# Nanobody edits at the interface with the transcriptional regulator BlaI

The target was the transcriptional regulator BlaI from Actinomycetota, possibly a single domain of it.

Target sequence: MFGDLEQAVMDVLWASPTAMSVRDVQAALANDRELAYTTVMTVMDRLAKKGQVTRELDGRAWQYRPSRTWVQMVANEIVGILSNGTPEQARAVLEAVHERVG

Starting nanobody (VHH), numbered sequentially along the chain: EVQLVESGGGLVQPGGSLRLSCAASDYISSFNTMGWYRQAPGKGREFVAAIIQHTYLKYADSVKGRFTISRDNSKNTVYLQMNSLRAEDTAVYYCAAQKDRDPEYDYWGQGTQVTVSS

A model of the two together, with the target as the first chain:
Amino acid sequence: MFGDLEQAVMDVLWASPTAMSVRDVQAALANDRELAYTTVMTVMDRLAKKGQVTRELDGRAWQYRPSRTWVQMVANEIVGILSNGTPEQARAVLEAVHERVG
Amino acid sequence: EVQLVESGGGLVQPGGSLRLSCAASDYISSFNTMGWYRQAPGKGREFVAAIIQHTYLKYADSVKGRFTISRDNSKNTVYLQMNSLRAEDTAVYYCAAQKDRDPEYDYWGQGTQVTVSS
């Protein structure tokens, strides 16, 4: 689960077909959030330390992308929720989810 | 089923302009990201431009300042205005769209040929 700003950053990265620099993410968020460069950088570094994003140096700027797709991340969260129940309960929930989504 | 149809390609002289259109069969507001890629003969597909999360415009360095991506929600169409065209811009141009929060595009058009030749 992500904090508010972490979620906003991840949503930008999942929407991007290319890796993004801190400047790219700052600009992408500017319509809704006027954030300092260092604030965005700190969040992206924190996400990298948590393993939520990977980064590669491209020229002189780090380029970030998600470590997992949105589908993979959501699936992991669902598994975590289901682990609170018995295996029988987990299977019953999965059957119910399948019926609802088709 | 979502369909993307490109148009507006053609033959143009160096320094000329073309405007590509990508018409979508669904509301373009339902796509998280839409963009343009191109593929020259014997080369891989390369990123050109995208509208990310509805509003953020990103361009490849090779086209920055010459190409402009835009959209018209009322026409369900994304455009690529190409100015100051060069021979190296010759390629098949593809429109692509992403519905959800995944970095991969879900939908691709069939492409439109752009040829820049004197």
């Amino acid at each position: 689960m992500f904090g508010d700003l972490e979620q906003a950053v991840m949503d930008v990265l999942w929407a991007s077909p290319t890796a993004m620099s801190v400047r790219d993410v700052q600009a992408a968020l500017a319509n809704d959030r006027e954030l300092a460069y260092t604030t965005v950088m700190t969040v992206m570094d924190r996400l990298a330390k948590k393993g939520q994003v990977t980064r590669e140096l491209d020229g002189r700027a780090w380029q970030y992308r998600p470590s997992r797709t949105w589908v993979q991340m959501v699936a992991n969260e669902i598994v975590g929720i289901l682990s609170n129940g018995t295996p029988e309960q987990a299977r019953a929930v999965l059957e119910a989810v399948h019926e609802r989504v088709g | 089923e979502v369909q993307l149809v490109e148009s507006g390609g053609g033959l143009v002289q160096p320094g000329g302009s073309l405007r590509l259109s990508c018409a979508a069969s669904d509301y373009i507001s339902s796509f998280n990201t839409m963009g343009w890629y191109r593929q020259a003969p014997g080369k891989g597909r390369e990123f050109v431009a995208a509208i990310i999360q509805h509003t953020y415009l990103k361009y490849a360095d090779s086209v920055k300042g010459r190409f402009t991506i835009s959209r018209d929600n009322s026409k369900n169409t994304v455009y690529l205005q190409m100015n100051s065209l060069r021979a190296e811009d010759t390629a098949v141009y593809y429109c692509a769209a992403q519905k959800d929060r995944d970095p991969e595009y879900d939908y691709w058009g069939q492409g439109t040929q752009v040829t820049v030749s004197s």

All structures and effects on binding described here were computed from models of the complex, and none was measured.

## CDR3 beside the target's W14 and P17

In round 1, Y105W left predicted binding about the same. The binder's Y105, in CDR3, had rested against the target's loop residue P17, and the larger tryptophan did likewise. Nearby contacts were redistributed, with the binder's T33 and Q98 reaching that proline as its I52 drew away. One aromatic ring could apparently stand in for the other, with no benefit from the extra surface. The starting design remained the parent sequence.

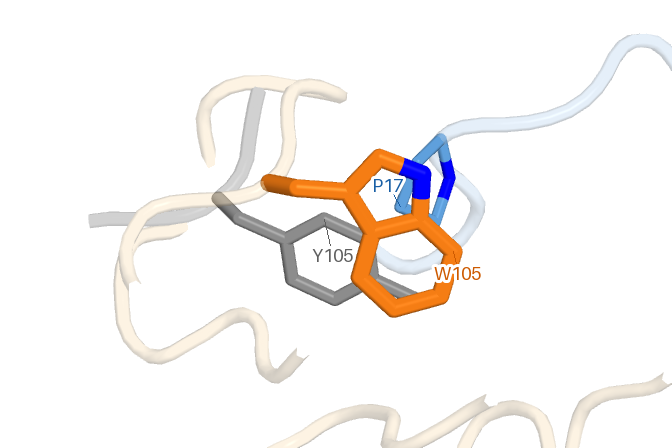
Y105W beside the target's P17, with the old side chain in gray, the new one in orange and target residues in blue. Each close-up shows one of several predicted models, with close polar atoms joined by dashes; the text counts only contacts that most of the models share.

Round 2 introduced R101F/P103S in CDR3, and computed binding went down. The binder's R101 had formed a salt bridge with the target's D11 and leaned against W70. Phenylalanine lay against the target's D11, W14, A15 and W70, but could not pair with the acid's charge. The binder's P103 had only grazed the target, and serine made no lasting contact. Losing the salt bridge or the loop rigidity that proline provides could each explain the decline. Neither edit was kept.

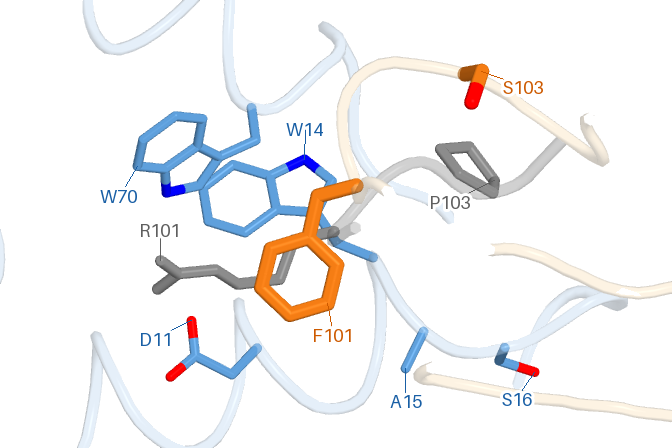
R101F/P103S with the target's D11, W14, A15, S16 and W70.

## CDR2 at the D24 helix, with edits in CDR1 and CDR3

The Y56V/R101P variant of round 3 was predicted to bind worse. In the parent sequence, Y56 of CDR2 lay across the target's M20, D24, A27 and A28 and hydrogen-bonded to D24. Valine is much shorter and has no hydroxyl, while proline at binder position 101 removed the charge that had paired with the target's D11 and would constrain the backbone. The variant could not be placed reliably on the target, so these explanations rest on the old contacts alone. It was set aside.

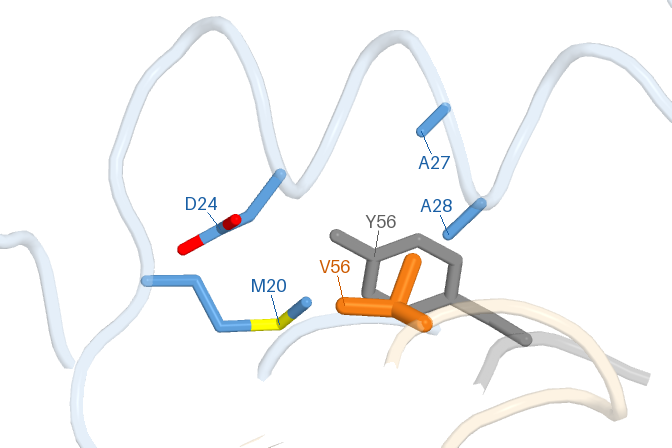
Y56V with the target's M20, D24, A27 and A28.

In round 4, M34I/D100Y was predicted to strengthen binding. Neither position 34 in CDR1 nor position 100 in CDR3 touched the target consistently, before or after the edits, and a hydrogen bond from the binder's T55 to the target's N31 disappeared. The contacts therefore did not explain the gain. An effect on loop shape was possible, as was a benefit from removing a negative charge, but neither edit was tested separately. Both entered the parent sequence.

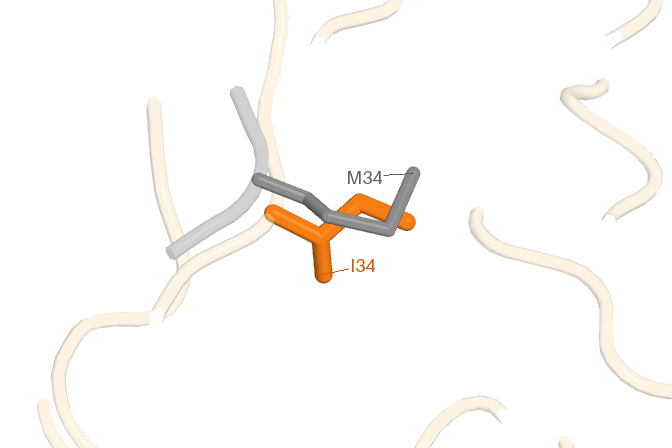
M34I, with no target residue near enough to be drawn.

With Y56H/Y105L in round 5, computed binding fell sharply. Histidine at binder position 56 still met the target's A27 and A28, but lost the tyrosine's contacts with M20 and D24, including the hydrogen bond. Position 105 had no persistent contact in this parent sequence and gained none as leucine. The visible damage thus lay at position 56, where the smaller ring seemed unable to span the site, although an indirect effect of the leucine could not be excluded. The pair was discarded.

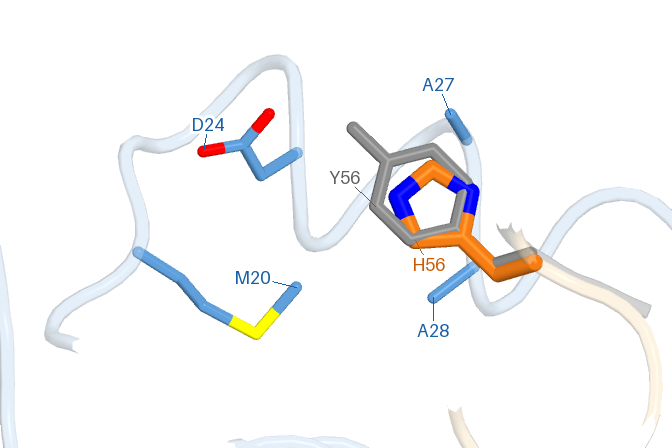
Y56H with the target's M20, D24, A27 and A28.

Round 6 combined two CDR2 edits, I52F/Y56F, and the variant was predicted to bind far more weakly. The binder's I52 had fitted against the target's A15, S16 and P17, where a rigid aromatic ring would need more room. Phenylalanine at binder position 56 retained the ring but lacked the hydroxyl that had bonded to the target's D24. No dependable arrangement of the complex emerged, leaving crowding and the missing hydrogen bond as possible causes. The parent sequence was unchanged.

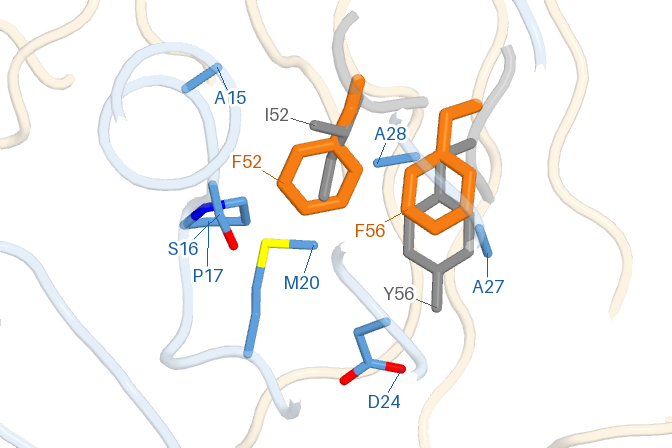
I52F/Y56F with the target's A15, S16, P17, M20, D24, A27 and A28.

## Binder positions 98 and 105 and the surface around the target's A15

Q98Y/Y105Q, both in CDR3, outperformed the parent sequence in silico in round 7. The binder's Q98 had hydrogen-bonded to the backbone of the target's W14, whereas tyrosine settled against A15. Glutamine at position 105 reached the target's T69, giving that position a contact it had lacked. The binder's N32, T33 and K58 also gained contacts with the target's A15, P17 and D24, respectively. Fuller coverage of the small, nonpolar A15 and its surroundings may have outweighed the lost hydrogen bond. The edits were carried forward together, with their individual contributions unresolved.

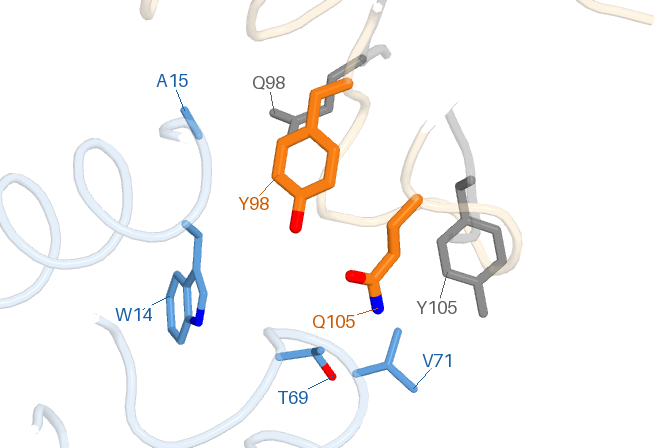
Q98Y/Y105Q with the target's W14, A15, T69 and V71.

In round 8, Y56M/Y98R was predicted to weaken binding greatly. Methionine touched the same target residues as Y56 had, namely M20, D24, A27 and A28, but made no hydrogen bond to D24. Arginine exchanged the close contact of Y98 with the target's A15 for hydrogen bonds to the backbone of W14 and A15. The binder's K58 also lost its hydrogen bond to the target's T18. Flexible chains apparently could not replace this pair of tyrosines even when they reached the same areas, and both tyrosines stayed.

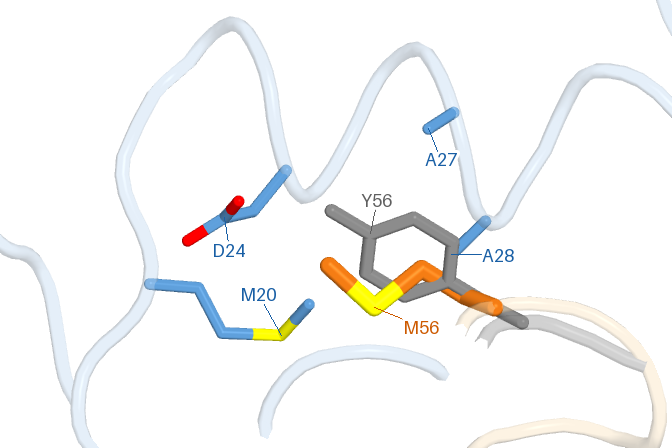
Y56M with the target's M20, D24, A27 and A28.

The I52F/Y98E variant of round 9 was predicted to bind much worse. Both original binder residues had bordered the target's A15, with I52 also touching S16. The edits brought extra bulk to one position and a negative charge to the other, near a nonpolar side chain and backbone carbonyls that offer an acid little compensation. These were inferences only, because the modelled variant had no trustworthy position on the target. It was not retained.

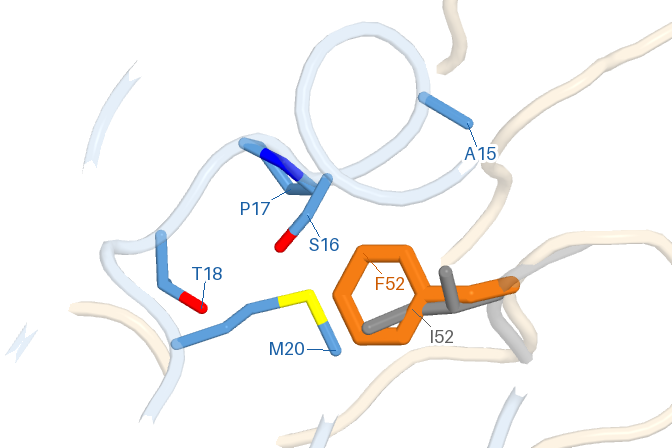
I52F, with the variant laid onto the earlier design's pose, beside the target's A15, S16, P17, T18 and M20.

Round 10 made the single edit Q105F, and computed binding went up. Glutamine had touched the target's polar T69, whereas phenylalanine lay against V71, a hydrophobic helix residue well suited to a nonpolar ring. The interface also adjusted elsewhere. The binder's Y98 gained a hydrogen bond to the backbone of the target's A15, R101 formed a backbone-to-backbone bond with the target's W14, and the binder's A50 met P17. The contacts that N32, T33 and K58 had gained in round 7 receded. The improvement belonged to this edit, though it may have arisen partly through a reseating of CDR3. F105 joined the parent sequence.

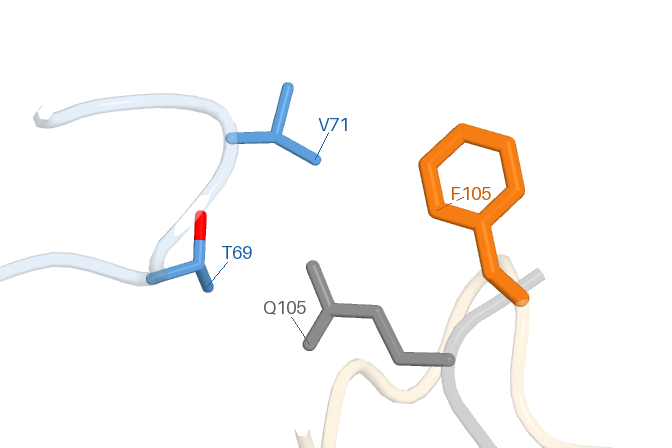
Q105F with the target's T69 and V71.

In round 11, N32Q/Y98L underperformed in silico by a wide margin. Glutamine in CDR1 made firmer contact with the target's A15 than N32 had. Leucine also touched A15 but could not reproduce the hydrogen bond from Y98 to its backbone. The binder's Y100, which in the parent sequence now engaged the target's D11, lost that interaction, while R101 returned to its salt bridge with D11. This suggested that nonpolar contact with A15 was insufficient to hold CDR3 in its favored arrangement, although N32Q may have contributed. Both edits were dropped.

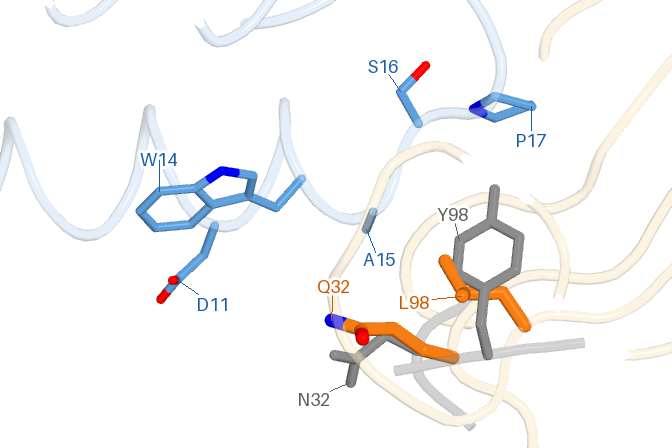
N32Q/Y98L with the target's D11, W14, A15, S16 and P17.

## CDR3 along the target's D11, W14 and W70

Y98T/Y100F, tested in round 12, was predicted to bind more weakly. In the parent sequence, Y98 held the target's A15, and Y100 hydrogen-bonded to D11 while lying against D11, W14 and W70. Neither replacement maintained a contact. The binder's Y37 and A50 also left the target's P17, and its D61 came close to the like-charged D58 of the target. Changes so widely spread suggested a shift of the whole nanobody, perhaps because threonine was too short to brace CDR3. The parent sequence stood.

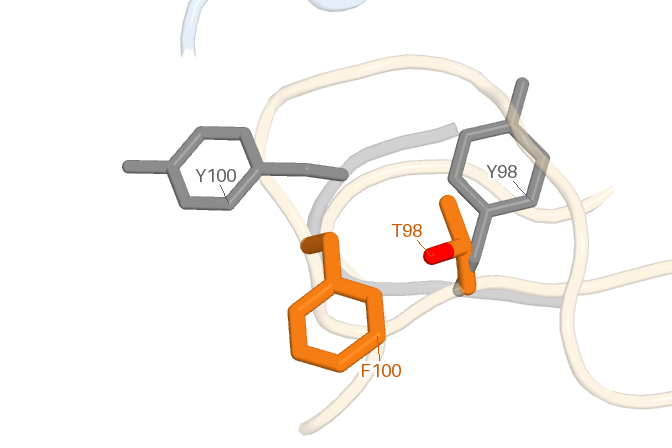
Y98T/Y100F, with the old binder laid onto the new pose and no target residue near enough to be drawn.

Computed binding declined with D102V in round 13. The binder's aspartate had rested against the target's T69. Valine instead sat against the target's A15, S16 and P17 and formed a backbone-to-backbone hydrogen bond with W14. Meanwhile, the binder's K58 lost its hydrogen bonds to the target's T18 and the A19 backbone, and its Y37 lost P17. The hydrophobic residue seemed to draw CDR3 into a new position at the expense of contacts elsewhere, so more local contact did not make a better interface. D102 was retained.

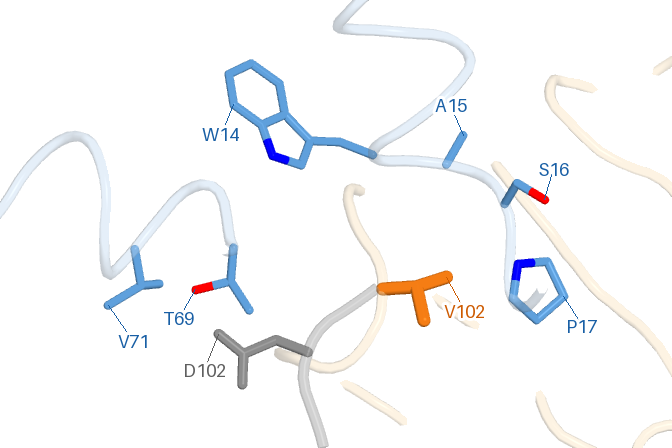
D102V with the target's W14, A15, S16, P17, T69 and V71.

## CDR2 and position 100 around the target's D11–P17 segment

Round 14 tested I52F alone, and it was predicted to bind worse. Phenylalanine preserved the isoleucine's contacts with the target's A15, S16 and P17 and extended to M20. However, the binder's Y56 lost M20, its Q53 lost A15 and its Y37 lost P17. The ring appeared to displace its neighbors, implying that it had also contributed to the declines in rounds 6 and 9. Isoleucine remained in place.

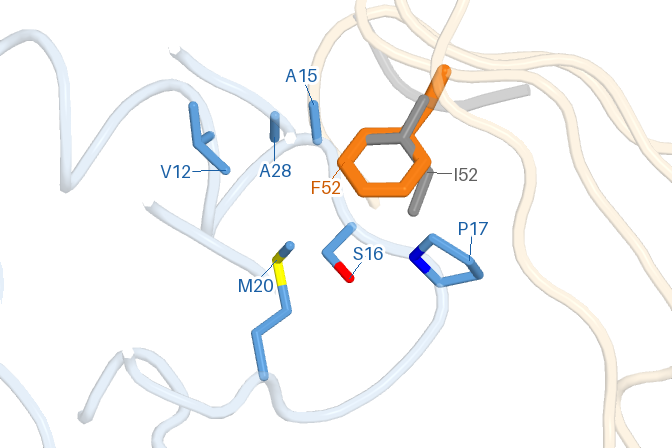
I52F with the target's V12, A15, S16, P17, M20 and A28.

In round 15, Y100F alone produced no appreciable change in computed binding. Phenylalanine kept the ring contacts with the target's D11, W14 and W70, giving up only the hydrogen bond to D11. The hydroxyl therefore seemed dispensable, which pointed to Y98T, alone or in combination, as the source of the loss in round 12. The parent sequence kept Y100.

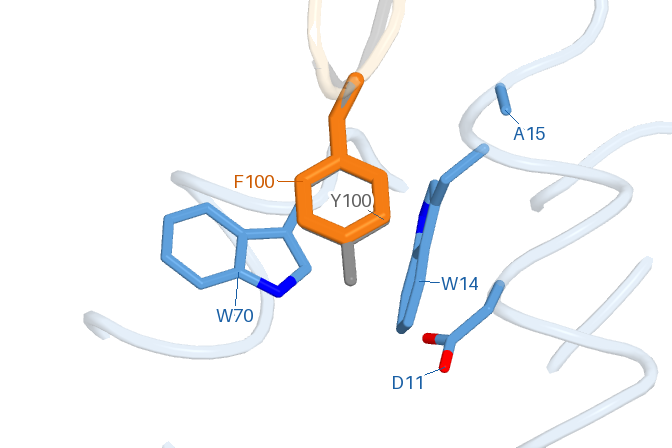
Y100F with the target's D11, W14, A15 and W70.

The Q53L/Y100N variant of round 16 performed about as well as the parent sequence in silico. Leucine in CDR2 maintained the glutamine's contacts with the target's V12 and A15 without its hydrogen bond to the D11 backbone. Asparagine at binder position 100 still touched the target's W14 and W70 but no longer reached D11. Unless the edits offset each other, neither the bonds to D11 nor an aromatic ring at position 100 was essential. Neither edit was adopted.

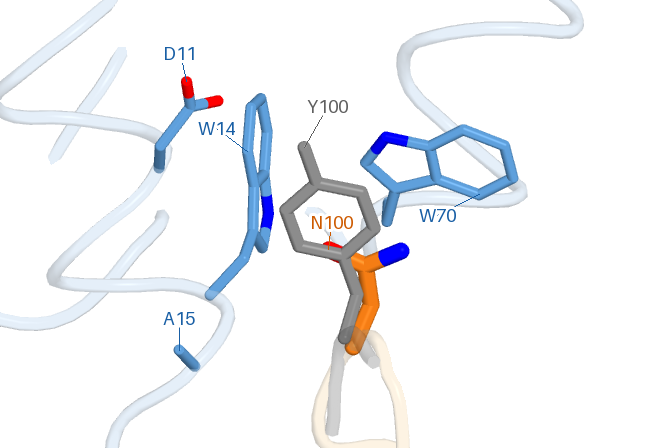
Y100N with the target's D11, W14, A15 and W70.

## The interface as a whole

The best design was that of round 10, carrying M34I/Q98Y/D100Y/Y105F relative to the start. It was predicted to bind far better than the starting nanobody, and its modelled interface was of moderate confidence.

Final sequence: EVQLVESGGGLVQPGGSLRLSCAASDYISSFNTIGWYRQAPGKGREFVAAIIQHTYLKYADSVKGRFTISRDNSKNTVYLQMNSLRAEDTAVYYCAAYKYRDPEFDYWGQGTQVTVSS

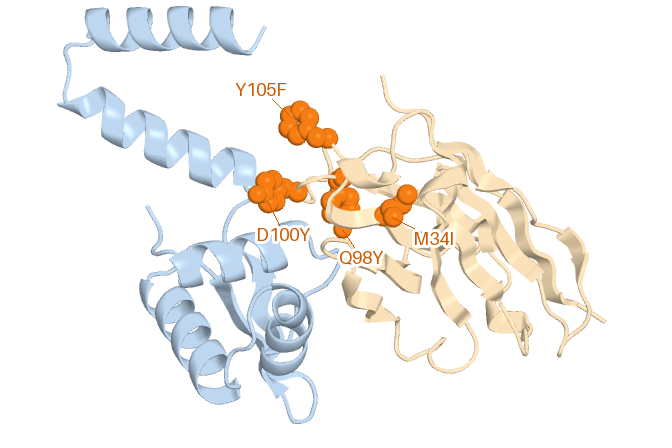
The final complex, with the target in pale blue, the binder in pale orange and side chains that differ from the start as orange spheres.

The predictions favored a close fit around the target's A15–P17 segment, supplied by the binder's T33, Y37, F47, A50, I52, Q53 and Y98. Position 52 suited a compact aliphatic side chain better than a ring. At position 98, tyrosine offered both nonpolar contact and a backbone hydrogen bond at A15. Toward the target's D24 helix, the models favored Y56, with its broad ring and hydroxyl, beside K58, whose positive charge paired with D24 and which also bonded to T18 and A19. Every variant replacing Y56 or Y98 fared worse, although each carried a second edit, and K58 was never varied.

In CDR3, the predictions preferred phenylalanine to glutamine at position 105, where the ring met the target's V71, and aspartate to valine at position 102, beside T69. Binder positions 53 and 100 appeared more tolerant, and their hydrogen bonds to the target's D11 seemed to matter little. The computed results argued against extra bulk at position 52, substitutes for the tyrosines at 56 and 98, and edits that gained local contact while loosening the hold of CDR2 and the framework on the target's P17–D24 stretch.